Engineer: The surface this antibody Fv covers is a set of strands and their neighbouring loops on a bacterial molybdopterin synthase sulfur carrier subunit.

The target is: MRVIVEMYGPLQRYNKDGQRRAELDIEEDVTVRDLLVKLGMDMDEPWNAGLNGTLADPSDKLSEGSLLVVFPPMAGG

The starting Fv is: VH: QVQLVQSGGGVVQPRRSLRLSCAASGFTFSDYDMHWVRQAPGKGLEWVAVISGKGNLTYYADSVKGRFTVSRDNSKNTLYLQMNSLRAEDTSVYYCARLDVYYDPDTPSNYYFATWGQGTLVTVSS VL: QPVLTQPPSASGSPGQRVTISCSGSSSNGEDGDVNWYQQLPGTAPKLLIYSNNKRPSGVPDRFSGSKSGTSASLAISGLQSEDEAVYYCAAPEINFPFIQVFGGGTKLTVL

Analyst: All structures and outcomes here are computed predictions, so real binding may differ. Numbering is sequential along each chain. Binder residues are marked VH or VL, and the rest are the target's.

Engineer: VH L99 only grazes target G53. Does VH L99E strengthen or weaken the complex?

Analyst: It greatly weakens the predicted complex. The glutamate still just grazes G53, while VL F98 loses its packing on target G53 and T54. Burying an unpaired charge may be the cost.

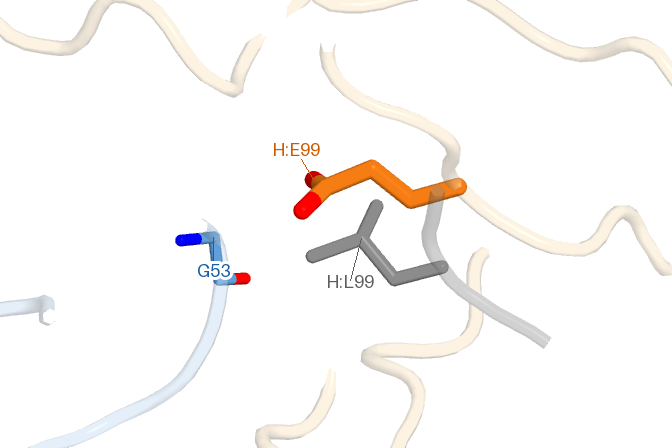
VH L99E beside target G53, with the old side chain gray, the new one orange and the target blue. The close-ups each come from a single predicted structure, whose polar contacts are dashed; the text follows the consensus of the predictions, so the two can differ.

Engineer: VH Y59 hydrogen-bonds to target N48 and touches L55 and M74. VL F98 covers target G50, G53, T54, L55, V69 and F71. Will VH Y59D + VL F98W engage the target more strongly?

Analyst: No, less strongly, by prediction. The aspartate merely brushes M74, and the tryptophan keeps only L55 and F71. Either swap could be responsible.

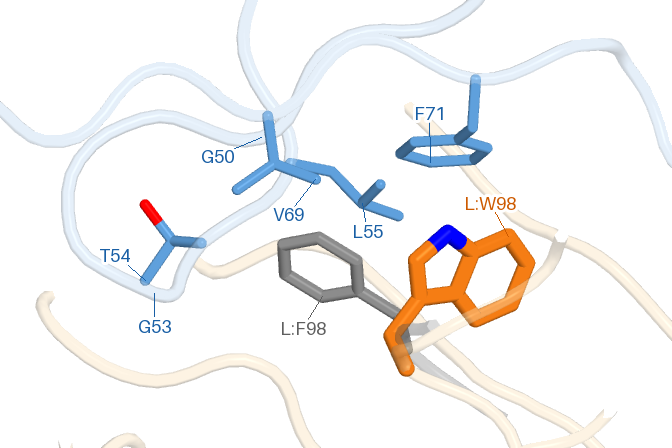
VL F98W with target G50, G53, T54, L55, V69 and F71.

Engineer: VH D33 rests against target T54 and L55, hydrogen-bonding to the L55 backbone. VH N56 bonds to target D57. With VH D33H + VH N56R, is the binder less sticky?

Analyst: Yes, it is predicted to be far less sticky. No reliable bound arrangement emerges, so contacts cannot tell us why.

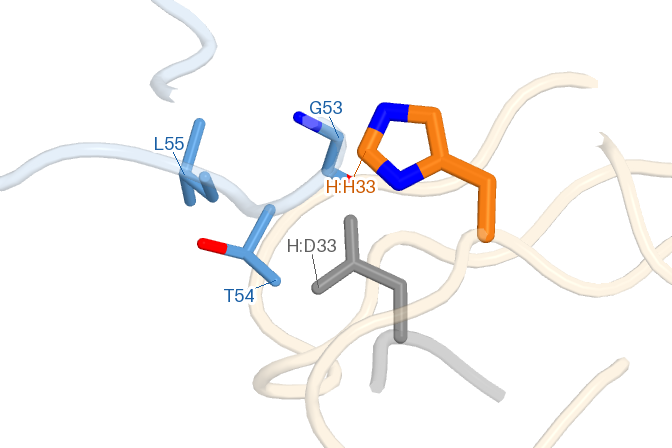
VH D33H with target G53, T54 and L55.

Engineer: VL F96 lies against target F71, P73 and M74. Does VL F96L strengthen or weaken the complex?

Analyst: It weakens the modelled complex. Leucine keeps F71 and M74 but misses P73, although VH Y103 gains target I4. The broader ring probably spans this hydrophobic patch better.

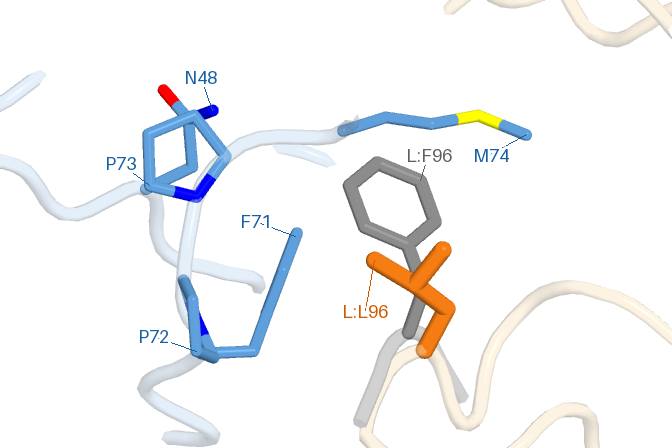
VL F96L with target F71, P73 and M74.

Engineer: VH Y111 sits on target G53. Will VH Y111W give a stronger grip?

Analyst: No, a weaker one is expected. Tryptophan adds target V69, and VH Y103 gains target I4, but VL P97 loses target F71 and VL F98 loses target G50 and G53. The larger ring may displace CDR-L3.

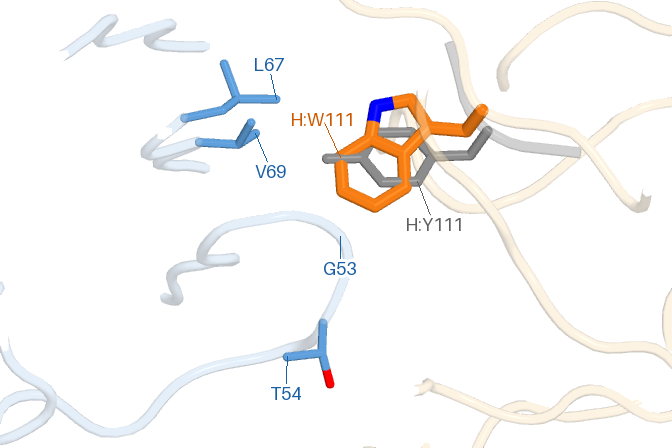
VH Y111W with target G53, T54, L67 and V69.

Engineer: VH Y103, in CDR-H3, touches target L67. Is the VH Y103W variant less sticky?

Analyst: No, it is predicted to be stickier, and becomes the template for further swaps. Tryptophan keeps L67 and adds target N52, probably because its wider ring bridges strand and loop.

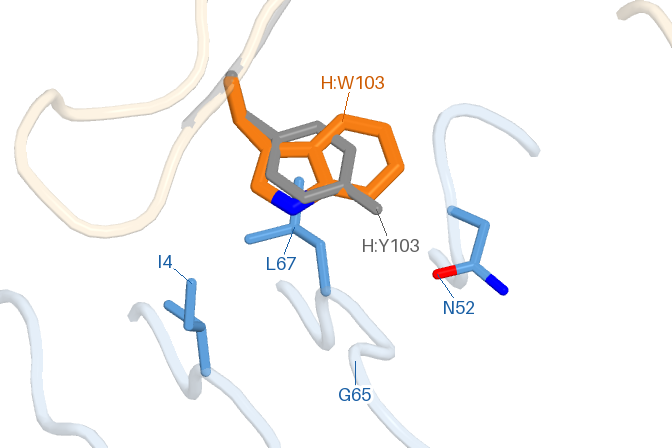
VH Y103W with target I4, N52, G65 and L67.

Engineer: VL E93 has no lasting target contact, while VL F98 covers its patch around target L55 and F71. Does VL E93R + VL F98V strengthen or weaken the complex?

Analyst: It strengthens the predicted complex, and both swaps join the template. Arginine lies along target M74 and hydrogen-bonds to the A75 backbone. Valine keeps only F71, and VL I99 loses target M74, but VH D33 and the VH G53 backbone gain hydrogen bonds to target T54. The new bonds may outweigh the lost packing, though neither swap can take credit alone.

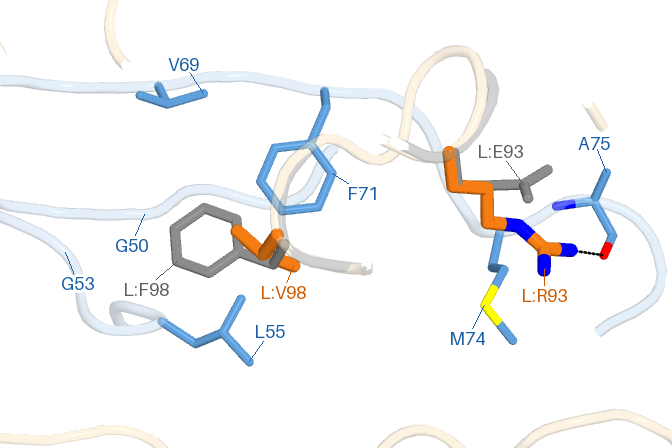
VL E93R + VL F98V with target L55, F71, M74 and A75.

Engineer: VH L57, in CDR-H2, leans on target L55. Will VH L57K engage the target more strongly?

Analyst: Yes, more strongly in the prediction, so it enters the template. Lysine keeps L55 and adds packing and a salt bridge with target D57, although the VH G53 bond to target T54 disappears. Its hydrocarbon stem and charged tip seem to suit these hydrophobic and acidic neighbours.

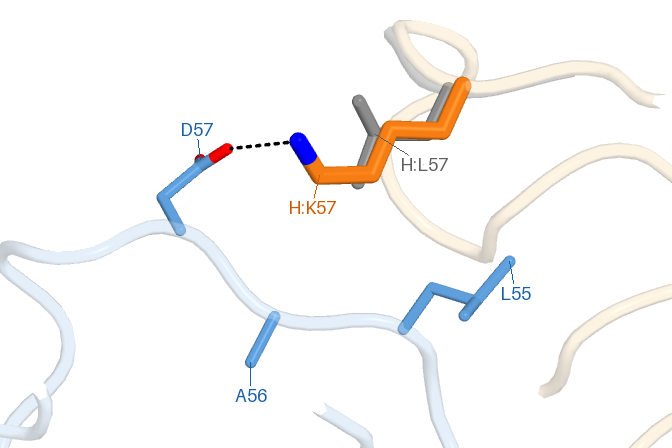
VH L57K with target L55, A56 and D57.

Engineer: VH N56 bonds to target D57, and VL F96 spans target F71, P73 and M74. Does VH N56H + VL F96I make the binder less sticky?

Analyst: Yes, less sticky as modelled. Histidine keeps the bond, but isoleucine misses P73. VL N95 gains packing on target G9, while VH K57 loses its salt bridge and VL R93 its hold on target M74 and A75. Those losses probably matter, whichever swap causes them.

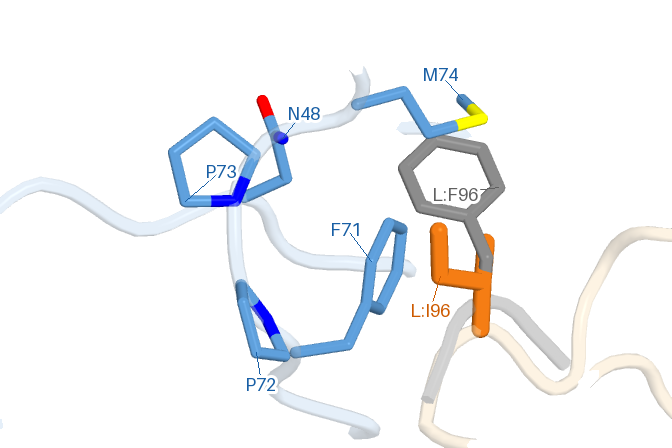
VL F96I with target F71, P73 and M74.

Engineer: VH K54 forms salt bridges with target D57 and D60, and VH D106 skims target R21. Does VH K54R + VH D106T strengthen or weaken the complex?

Analyst: It is predicted to do neither, so the template stays. Arginine keeps both bridges and threonine still skims R21, suggesting that either positive side chain serves at VH 54.

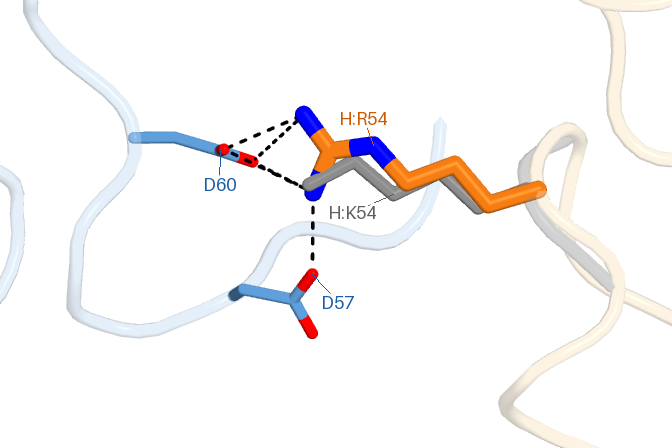
VH K54R with target D57 and D60.

Engineer: VH D33 holds target T54 and L55, including that backbone bond. Will VH D33L bind more strongly?

Analyst: No, far less strongly, by prediction. Leucine finds no stable contact. VH N56 and VH K57 lose their polar links to target D57, and VH Y59 leaves target L55. New contacts with target N48 and P73 do not compensate. The aspartate's hydrogen bond probably anchors this loop.

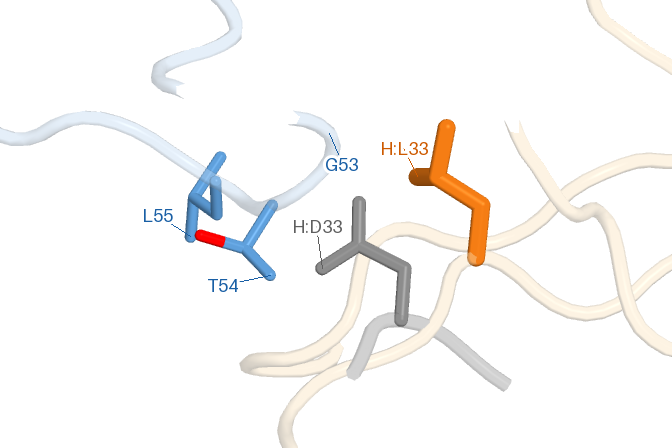
VH D33L with target G53, T54 and L55.

Engineer: Back to VH L99, which hardly reaches target G53. Is the VH L99Q variant less sticky?

Analyst: No, predicted stickiness is about equal, and the template stays. Glutamine adds a hydrogen bond to the G53 backbone without clear benefit. Since it resembles glutamate in shape, charge likely explains the earlier loss.

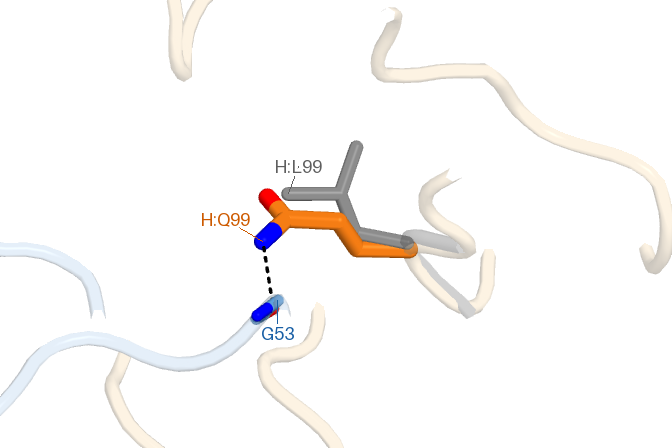
VH L99Q with target G53.

Engineer: VH D33 meets target T54 and L55, and VL F96 meets target F71, P73 and M74. Does VH D33I + VL F96M strengthen or weaken the complex?

Analyst: It sharply weakens the predicted complex, leaving no trustworthy placement on the target. That fits a need for the aspartate, but methionine's share is unknown.

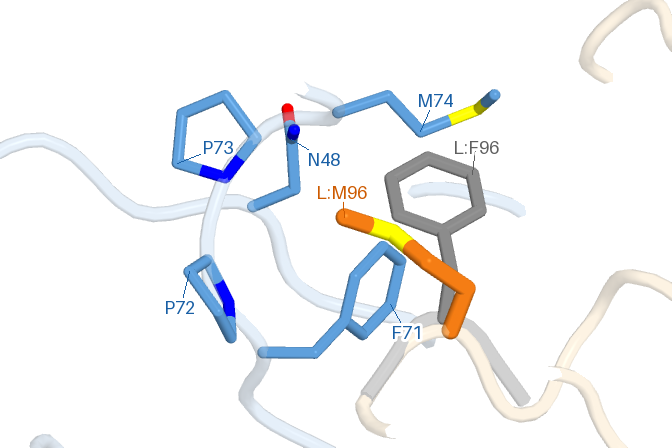
VL F96M with target F71, P73 and M74.

Engineer: VL N95 hydrogen-bonds to the target G9 backbone and touches P72. VL P97 nestles against target Y8 and F71. Will VL N95L + VL P97F engage more strongly?

Analyst: No, much weaker binding is expected. Leucine moves to target M74 and phenylalanine to target L55, while VL I94 takes over Y8 and F71. VH D33 and VH Y59 lose their L55 packing. The paired swaps apparently shift the binding arrangement, perhaps by removing a polar anchor and proline's rigidity.

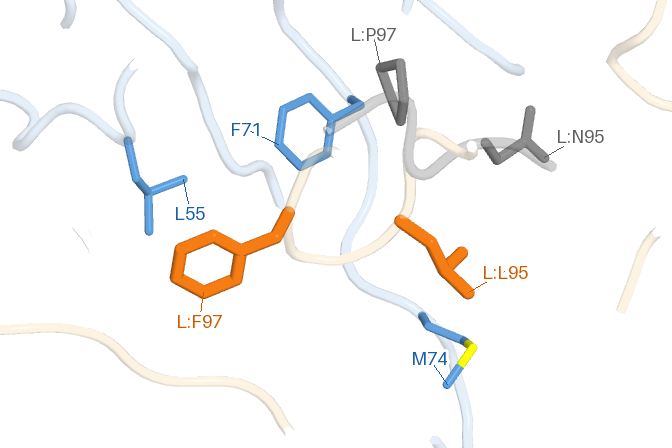
VL N95L + VL P97F with target L55, F71 and M74, the old binder overlaid on the new pose.

Engineer: At that same contact with target G9 and P72, does VL N95Q make the binder less sticky?

Analyst: No, it is about equally sticky as modelled, and is not kept. Glutamine retains P72 and trades the G9 hydrogen bond for packing, so that bond seems dispensable.

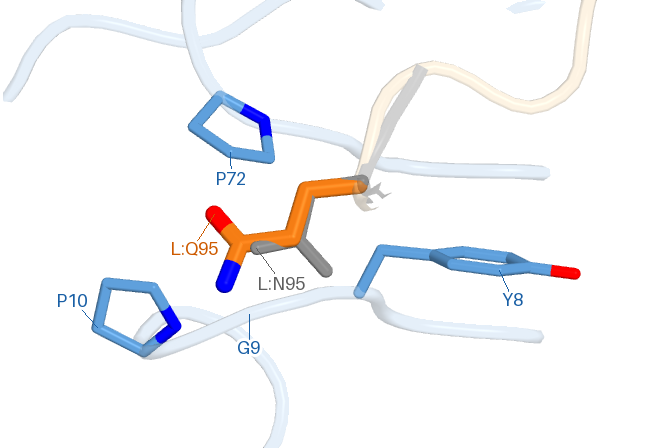
VL N95Q with target Y8, G9, P10 and P72.

Engineer: Which design comes out best overall?

Analyst: The template carrying VH L57K + VH Y103W + VL E93R + VL F98V, predicted to bind far better than the start, with a confidently modelled interface.

Its sequence is: VH: QVQLVQSGGGVVQPRRSLRLSCAASGFTFSDYDMHWVRQAPGKGLEWVAVISGKGNKTYYADSVKGRFTVSRDNSKNTLYLQMNSLRAEDTSVYYCARLDVYWDPDTPSNYYFATWGQGTLVTVSS VL: QPVLTQPPSASGSPGQRVTISCSGSSSNGEDGDVNWYQQLPGTAPKLLIYSNNKRPSGVPDRFSGSKSGTSASLAISGLQSEDEAVYYCAAPRINFPVIQVFGGGTKLTVL

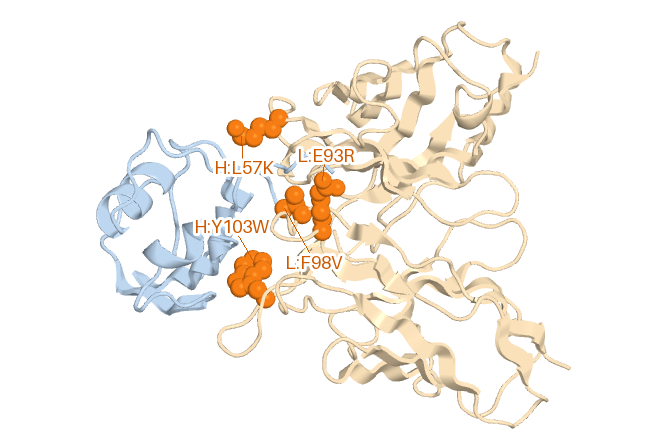
The final complex, with the target pale blue, the binder pale orange and the changed side chains as orange spheres.

Engineer: What does this target want from a binder?

Analyst: Along the target loop from N52 to D60, the predictions favor aspartate at VH 33 for the L55 backbone, and positive side chains at VH 54 and VH 57 for the acidic patch. They favor tryptophan at VH 103 across target N52 and L67, and phenylalanine at VL 96 over target F71, P73 and M74. VL R93 and VL V98 are favored as a pair. Keeping VH Y59 and VL P97 looks prudent, though that evidence comes from paired swaps.

They argue against replacing VH D33, putting negative charge at VH 99, enlarging VH Y111 to tryptophan, or giving up the aromatic ring at VL 96.